The target was the MyTH4 domain of human unconventional myosin-XV. Its binding site was a mostly helical surface with adjoining loops, where hydrophobic side chains lay among polar and charged ones.

Target sequence: MLTVPLRTPLTQLPAEHHAEAVSIFKLILRFMGDPHLHGARENIFGNYIVQKGLAVPELRDEILAQLANQVWHNHNAHNAERGWLLLAACLSGFAPSPCFNKYLLKFVSDYGRNGFQAVCQHRLMQAMGRAQQQGSGAARTLPPTQLEWTATY

Starting minibinder, 82 residues: SEEIKKRIEKGLEDTLFFLLNLKREILDDEAFELLEQAMNILTALALYGDDEEALEEIEKAFKKNIKAFKKWVEENKERIAQ

A model of the two together, with the target as the first chain:
């Protein structure tokens, strides 16, 4: 878990996406740590992050890796729960690359809590299934609805 | 019409990037309304941007959003500068 902004991405990214990866990390920190993000505001903020992964396939592994890194050994229960929530929201929309999917599945299986283990496992399996049937890059067109965000709890 | 779509996408992404990178205490209710509108317009563009009549309505919404964003920035410029 990092408490300061990244200087470089966690994954191998084309140089053209490095600044956006750093910006996304700052937004992840705010989503997880901002006590005023509730309800509709939470969903708007979270959906910007999800939408970047939907629109830019090259960022998908990075976003998922950043979230896994922030929930890993995170002793602030509320902060970690928000990280798991955002991870689940991302997995509703897109899958990791084949190189990353098994590591992420193991991570979720080993460290998921408060119901997020089952939710993230299910969504990850569904996302991998869609990618297998429709090829790499198969993802939702739209981020989660307000109802889908609520159902994740 | 492809050039129009790209211009709208760029303008909305710039607006979102600017607002989301501001300090938490600067983002008020109006700023969050602008964020939500920008997200909704991007969604509409993805779904309906190839329909000429829909694109015309999307462009109207984009212009209103950008105008409101510029007004908000002007009204809050001293807070933003700190």
């Amino acid at each position: 878990m990092l408490t300061v902004p990244l200087r470089t991405p966690l994954t191998q990214l084309p140089a053209e996406h490095h600044a956006e990866a750093v910006s996304i990390f700052k937004l992840i920190l705010r989503f997880m740590g901002d006590p005023h993000l509730h309800g509709a505001r939470e969903n708007i903020f979270g959906n910007y992050i999800v939408q970047k992964g939907l629109a830019v396939p090259e960022l998908r592994d990075e976003i998922l890796a950043q979230l896994a890194n922030q929930v890993w050994h995170n002793h602030n229960a509320h902060n970690a729960e928000r990280g798991w929530l955002l991870l689940a929201a991302c997995l509703s929309g897109f899958a990791p690359s084949p190189c990353f999917n098994k590591y992420l599945l193991k991570f979720v299986s080993d460290y998921g809590r408060n119901g997020f283990q089952a939710v993230c496992q299910h969504r990850l399996m569904q996302a991998m299934g869609r990618a297998q049937q429709q090829g790499s890059g198969a993802a939702r067109t739209l981020p989660p609805t307000q109802l889908e965000w609520t159902a994740t709890y | 019409s492809e050039e129009i779509k790209k211009r709208i996408e760029k303008g909305l992404e710039d607006t979102l990037f600017f607002l989301l990178n501001l300090k938490r205490e600067i983002l008020d209710d109006e700023a969050f309304e602008l964020l939500e509108q920008a997200m909704n317009i991007l969604t509409a563009l993805a779904l309906y941007g190839d329909d000429e009549e829909a694109l015309e309505e999307i462009e109207k919404a984009f212009k209103k959003n950008i105008k409101a964003f510029k007004k908000w920035v002007e009204e809050n410029k001293e807070r933003i500068a700190q």

All structures and outcomes here came from a structure prediction model, not from measurement, and real binding may differ. Every mutation was in the binder, and each mutant was made from, and compared with, the best design so far.

The first mutant carried p.Phe32Trp in helix 2. Phe32 had no reliable contacts, since the starting design could not be placed on the target with confidence. The predicted effect was positive, and the mutation was kept. Trp32 settled against target Leu37, Arg41 and Ile44, where its larger ring probably covered more nonpolar surface.

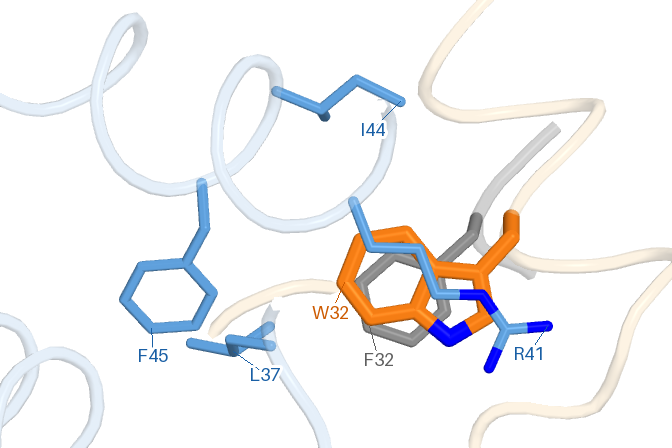
The p.Phe32Trp site, with the old side chain gray, the new one orange, and target Leu37, Arg41, Ile44 and Phe45 blue. Each close-up shows one of several predicted models, with close polar atoms joined by dashes; the text counts only contacts that most of the models share.

In helix 1, p.Glu13Ser replaced a glutamate that lay against and hydrogen-bonded to target Tyr48, formed a salt bridge with Lys52 and sat near the like-charged Glu20. This mutant was predicted to bind slightly better and was carried forward. Ser13 hydrogen-bonded to target Lys52, and binder Phe17 gained contact with target Tyr48. A shorter side chain may have fitted more comfortably here.

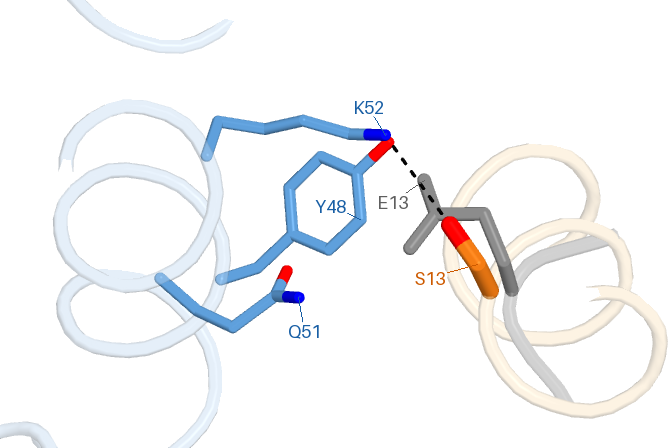
Close-up of p.Glu13Ser with target Tyr48, Gln51 and Lys52.

Next, p.Trp32Tyr and p.Glu36Trp changed two helix 2 residues that both touched target Ile44. The predicted effect was strongly negative, and the pair was dropped. No dependable binding position remained. Losing the large ring or adding bulk one turn away could each have been responsible.

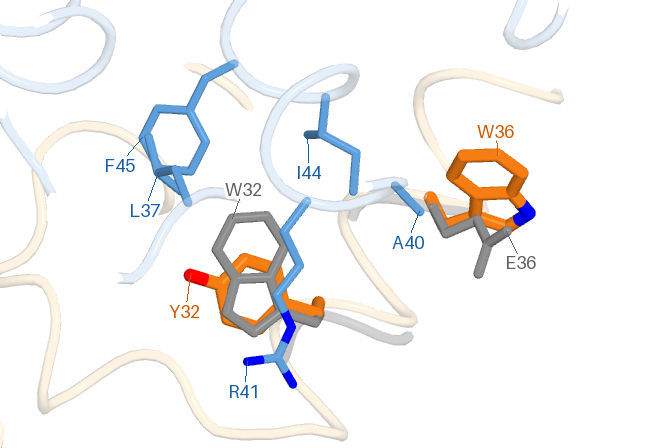
Mutations p.Trp32Tyr and p.Glu36Trp beside target Leu37, Arg41, Ile44 and Phe45.

Another mutant combined p.Ile4Lys in helix 1, p.Trp32Tyr, and p.Glu57Lys in helix 3. Of the old residues, only Trp32 steadily touched the target, at Leu37, Arg41 and Ile44. The set was predicted to diminish binding and was discarded. The binder shifted, with Tyr32 leaving target Ile44, reaching His36 and hydrogen-bonding to Asp34, while binder Leu16 and Phe17 lost target Tyr48. The new polar contacts apparently did not repay the lost packing.

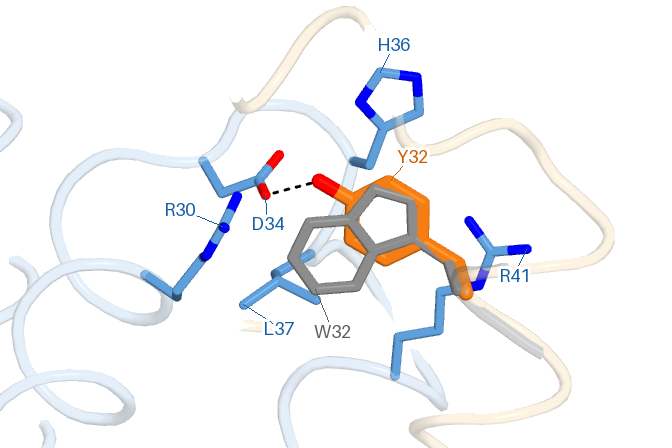
View of p.Trp32Tyr with target Asp34, His36, Leu37 and Arg41, the old binder overlaid on the new pose.

The pair p.Leu20Tyr and p.Glu36Tyr followed. Leu20, in helix 1, had rested on target Phe45 and Tyr48 with its backbone hydrogen-bonded to Arg30, and binder Glu36 had touched target Ile44. Predicted binding was far worse, so neither was kept. The model could no longer place the binder reliably, perhaps because one or both tyrosines crowded the interface.

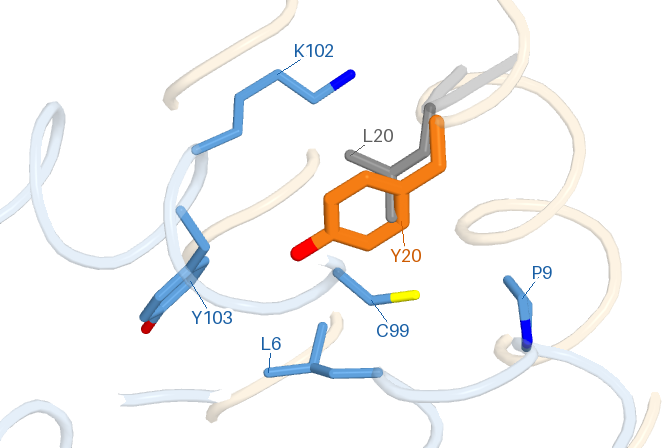
The p.Leu20Tyr site with target Leu6, Pro9, Lys102 and Tyr103, the old binder overlaid on the new pose.

Then came p.Phe17Tyr, p.Trp32Gln and p.Thr43Met. Phe17 in helix 1 had contacted target Ser23 and Tyr48, while in helix 2 Trp32 had covered the patch around target Leu37 and Thr43 had met target Leu142. The trio was predicted to diminish binding greatly and was set aside. Its placement was uncertain. Loss of the aromatic ring at position 32 was a plausible cause, though not an isolated one.

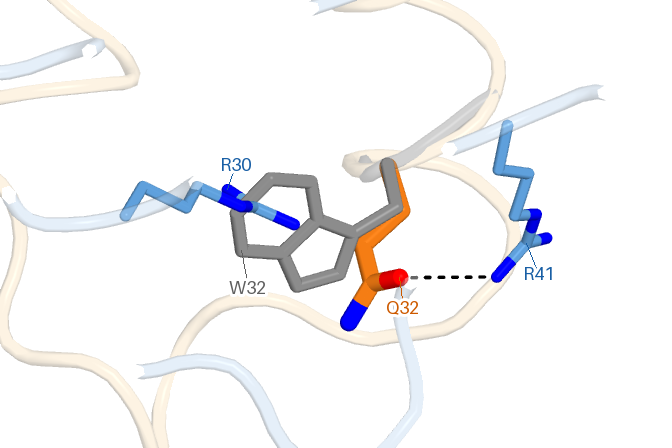
Close-up of p.Trp32Gln with target Arg30 and Arg41, the old binder superimposed on the new pose.

The single mutation p.Leu42Gln changed a helix 2 residue with no consistent target contact. Its predicted effect was negative, and it was not adopted. Gln42 hydrogen-bonded to target Tyr48, but the binder moved: Phe17 traded target Ser23 and Tyr48 for Lys26, and Ser13 lost its bond to target Lys52. In this background, the new bond seemed to come at the expense of helix 1's seating.

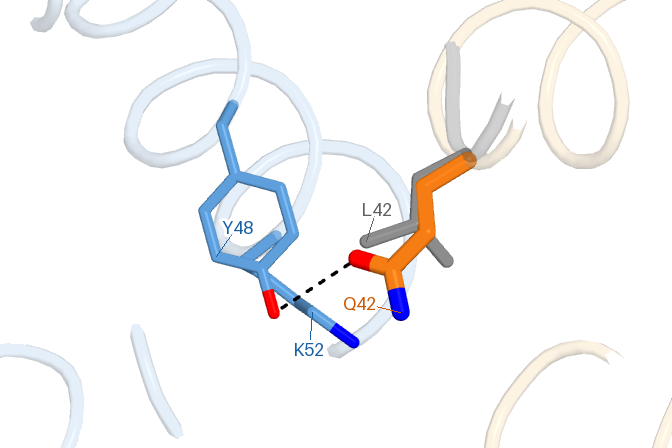
Mutation p.Leu42Gln with target Tyr48 and Lys52, the old binder overlaid on the new pose.

On its own, p.Phe17Tyr added a hydroxyl to the ring lying on target Ser23 and Tyr48. Predicted binding was about the same, so Phe17 stayed. Tyr17 hydrogen-bonded to target Ser23 but left Tyr48, and binder Arg24 gained a hydrogen bond to target His36. The gains and the loss may have cancelled.

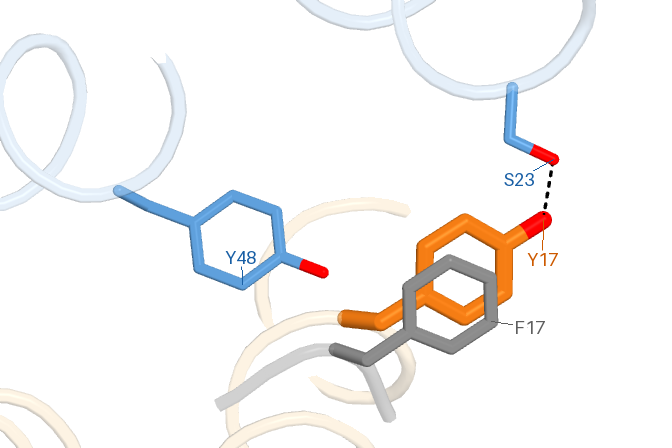
The p.Phe17Tyr site with target Ser23 and Tyr48.

In helix 2, p.Ala46His enlarged a residue that only grazed target Thr141 and Leu142. The predicted effect was roughly neutral, and the alanine was retained. His46 merely brushed target Gln51 and Thr141, which suggested a peripheral position. Elsewhere, helix 2 gained some packing while Ser13 lost its bond to target Lys52.

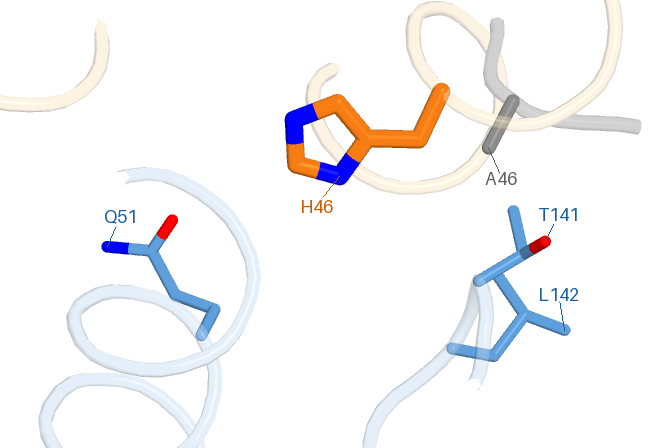
View of p.Ala46His with target Gln51, Thr141 and Leu142.

The next mutant joined p.Arg24His to p.Leu35Tyr. Arg24, in the loop after helix 1, had formed a salt bridge with target Asp34, and Leu35 in helix 2 had lightly touched target Ile44. It was predicted to bind much worse and was dropped. With no trustworthy pose, the contacts could not show whether the lost charge or the added bulk mattered more.

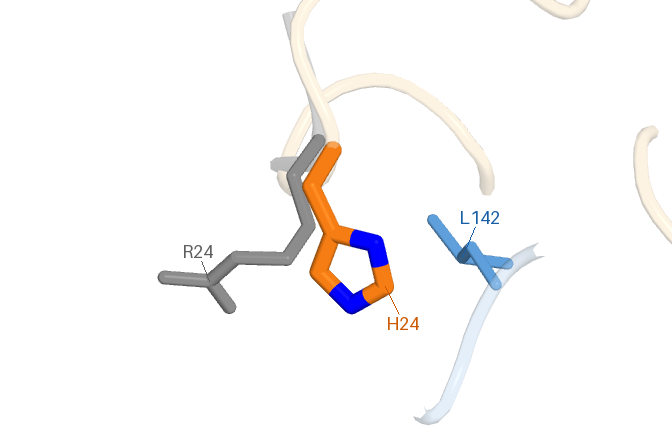
Close-up of p.Arg24His with target Leu142, the old binder superimposed on the new pose.

Combining p.Phe17Tyr with p.Trp32Tyr altered the ring on target Ser23 and Tyr48 and the ring on target Leu37, Arg41 and Ile44. A large negative effect was predicted, and the best design so far stood. The binder had no well-defined position. Because p.Phe17Tyr alone had been neutral, suspicion fell on Tyr32, by itself or in combination.

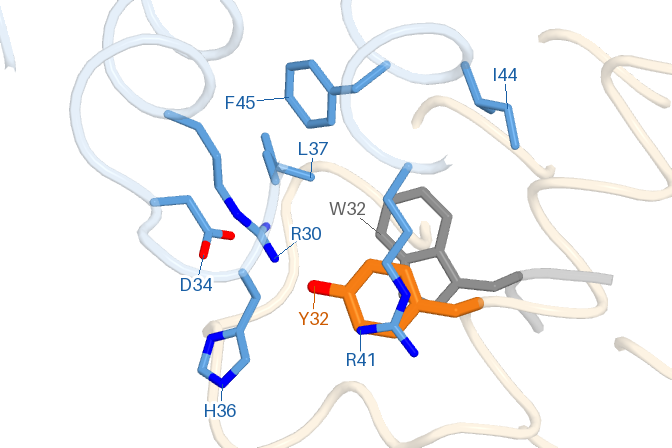
Mutation p.Trp32Tyr among target Asp34, His36, Leu37, Arg41 and Ile44.

The reversion p.Trp32Phe put a smaller ring in place of the one covering target Leu37, Arg41 and Ile44. It was predicted to bind worse, so Trp32 remained. The placement again became unreliable, suggesting that this patch needed the breadth of an indole and not just any aromatic ring.

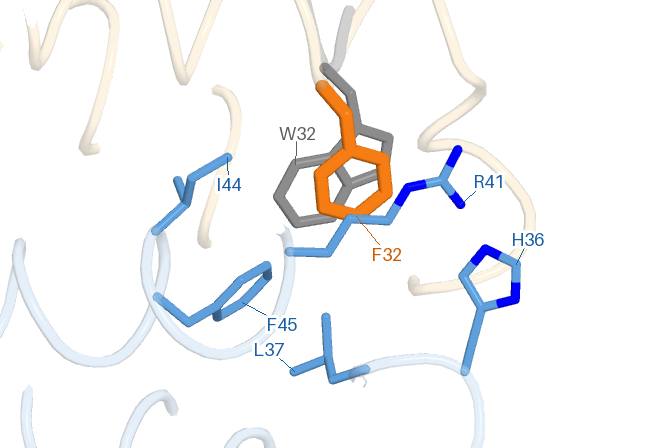
The p.Trp32Phe site with target Leu37, Arg41, Ile44 and Phe45.

Another mutant brought together p.Phe17Tyr, p.Leu42Gln and p.Thr43His. Phe17 had touched target Ser23 and Tyr48, Leu42 had lacked a steady partner, and Thr43 had touched target Leu142. The combination was predicted to boost binding greatly and became the best design so far. Tyr17 hydrogen-bonded to target Ser23 while lying against Leu27 and Tyr48. Gln42 met target Gln51, His43 spanned target Leu142 and Pro143, and binder Met39 gained target Ile44 and Tyr48. Neither of the first two mutations had helped alone, so either His43 or cooperation among the three could have explained the gain.

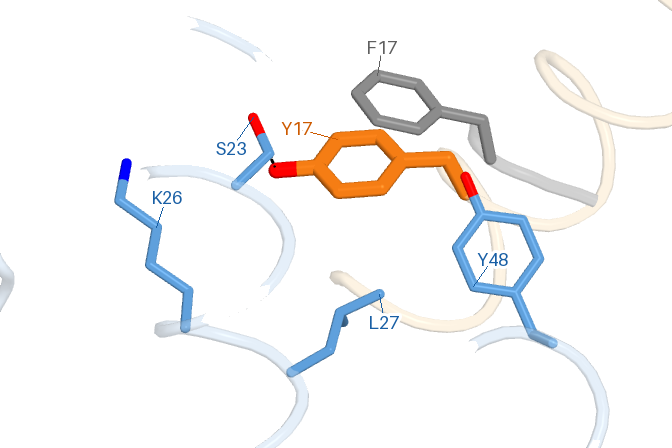
View of p.Phe17Tyr with target Ser23, Lys26, Leu27 and Tyr48.

At the end of helix 1, p.Leu20Phe and p.Asn21Asp changed residues whose backbones hydrogen-bonded to target Arg30, with Leu20 also resting on target Phe45 and Tyr48. The predicted effect was strongly negative, and both were discarded. Phe20 kept the leucine's contacts, but Asp21 scarcely reached target Arg30, and binder Ser13 and Tyr17 lost contacts too. Either the bigger ring or an acid at the helix's C-terminal end may have unsettled helix 1.

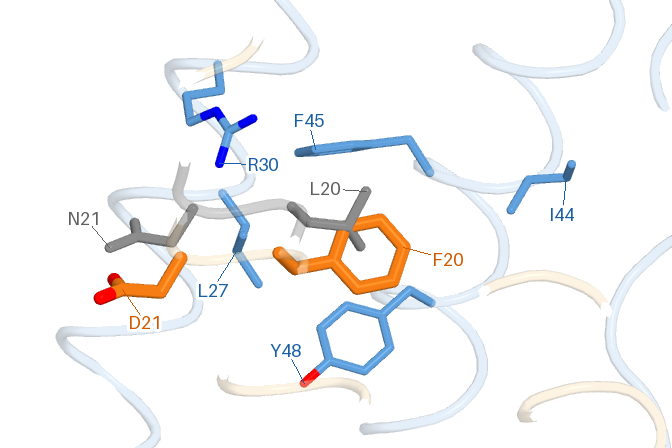
Mutations p.Leu20Phe and p.Asn21Asp with target Leu27, Arg30, Phe45 and Tyr48.

Also in helix 1, p.Ser13Asp and p.Asn21Ser replaced residues hydrogen-bonded to target Lys52 and Arg30, respectively. This mutant was predicted to bind better, and both mutations were carried forward. Ser21 preserved the backbone bond. Asp13 formed a salt bridge with target Lys52 and a hydrogen bond to Tyr48, despite lying near Glu20. Glu13 had had the same partners, so a shorter acid may have suited the spacing, although Ser21's share could not be separated.

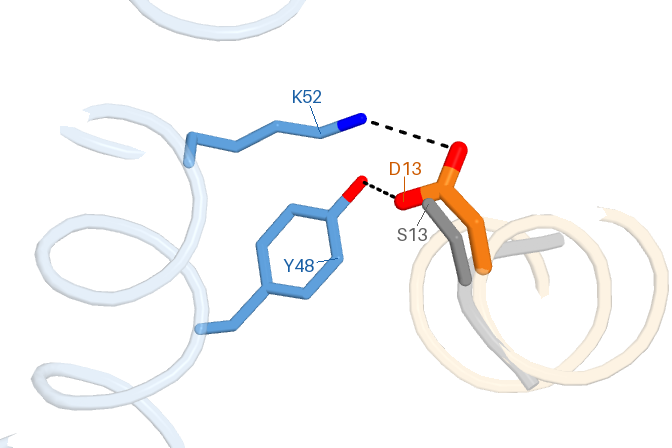
Close-up of p.Ser13Asp with target Tyr48 and Lys52.

With p.His43Leu, an aliphatic side chain replaced the ring on target Leu142 and Pro143. Little change in binding was predicted, and His43 stayed. Leu43 touched the same residues, though binder Met39 lost target Ile44. Covering this loop probably mattered more than histidine's particular chemistry.

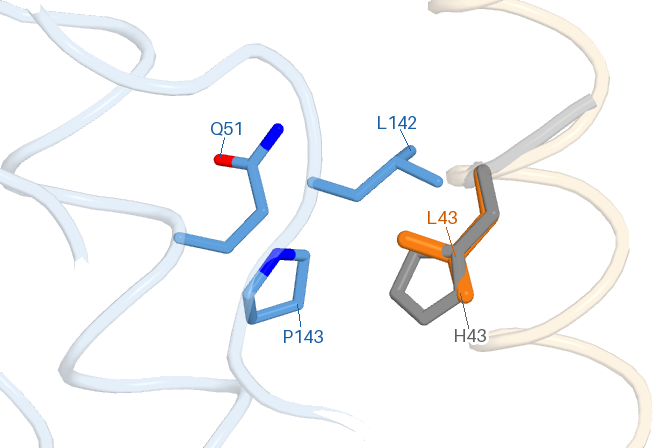
The p.His43Leu site with target Gln51, Leu142 and Pro143.

The mutations p.Leu20Lys, p.Met39Leu and p.Ala46Thr came together. Leu20 had sat on target Phe45 and Tyr48, Met39 in helix 2 had lain across target Ile44, Asn47 and Tyr48, and Ala46 had skimmed target Thr141 and Leu142. They were predicted to diminish binding sharply and were not kept. No reliable pose emerged. Putting a charge on the aromatic patch was a likely cost, but the other mutations may have contributed.

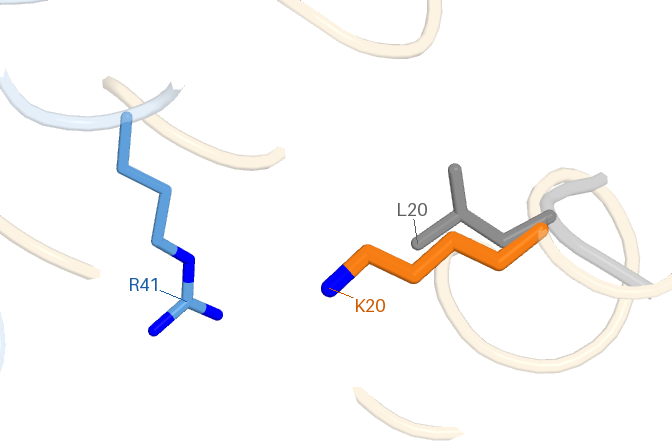
View of p.Leu20Lys with target Arg41, the old binder overlaid on the new pose.

In the binder's loop, p.Arg24Leu removed an arginine that touched target His36 and formed a salt bridge with Asp34. The predicted effect was about neutral, leaving Arg24 in place. Leu24 lay against target Arg30, Asp34, Leu37 and Phe45, while binder Trp32, Glu36 and Gln42 gave up some contact. New nonpolar packing seemed to offset those losses and the missing salt bridge.

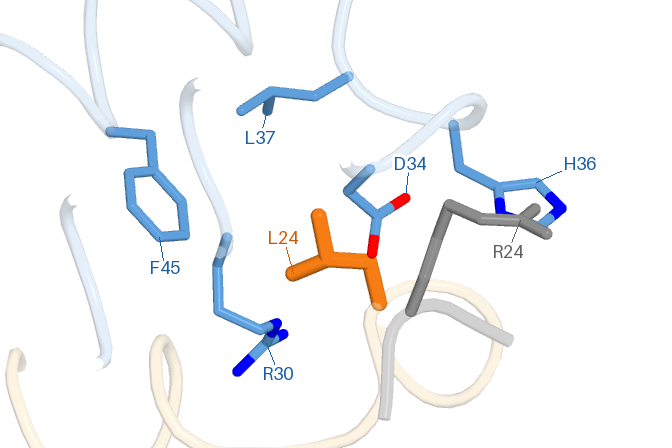
Mutation p.Arg24Leu with target Arg30, Asp34, His36, Leu37 and Phe45.

A further mutant carried p.Tyr17His, p.Arg24His and p.Leu47Arg. Tyr17 had contacted target Ser23, Leu27 and Tyr48, Arg24 had engaged target Asp34 and His36, and Leu47 in helix 2 had rested on target Thr141 and Leu142. It was predicted to bind worse and was set aside. His17 hydrogen-bonded to target Ser23 but missed Leu27, His24 kept only target His36, and Arg47 hardly reached target Thr141. Thinner contact at all three sites may have added up.

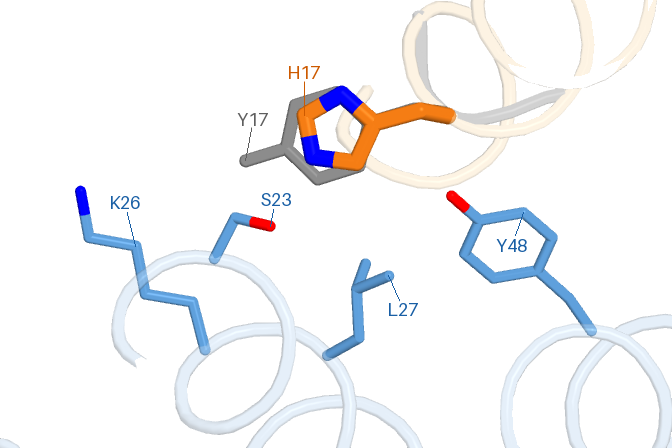
Close-up of p.Tyr17His with target Ser23, Lys26, Leu27 and Tyr48.

The best design overall carried p.Glu13Asp, p.Phe17Tyr, p.Asn21Ser, p.Phe32Trp, p.Leu42Gln and p.Thr43His. It was predicted to bind far better than the start, with a confidently modelled interface.

Final sequence: SEEIKKRIEKGLDDTLYFLLSLKREILDDEAWELLEQAMNIQHALALYGDDEEALEEIEKAFKKNIKAFKKWVEENKERIAQ

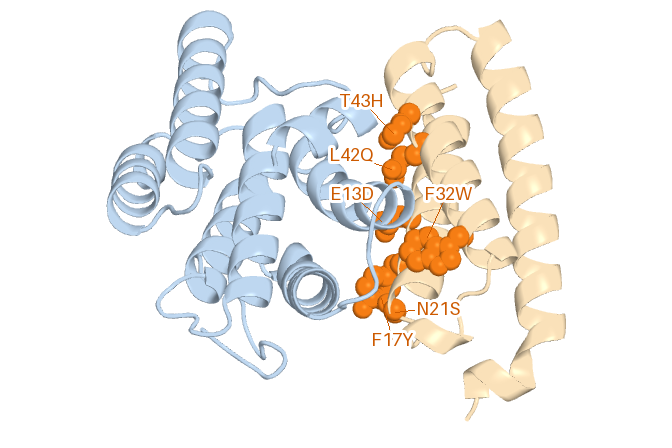
The whole final complex, with the target pale blue, the binder pale orange and the side chains that differ from the start as orange spheres.

For this target, the predictions most clearly favored tryptophan at binder position 32, against target Leu37, Arg41 and Ile44. Every mutant with phenylalanine, tyrosine or glutamine there fared worse. In the favored design, binder Leu16, Tyr17, Leu20 and Met39 formed a largely nonpolar cluster around target Tyr48, and position 43 covered target Leu142 and Pro143, where histidine and leucine served about equally. Tyr17 and Gln42 were favored only as part of a set with His43.

Around that core, the preferred design had a short acid at position 13 facing target Lys52, the backbone of residues 20 to 22 bonded to target Arg30, and Asp29 paired with target Arg41. Position 24 accepted either arginine's salt bridge or leucine's packing. The predictions argued against aromatic or charged replacements for Leu20, large rings at position 36 and histidine at position 24, with the caveat that each of these appeared only alongside other mutations.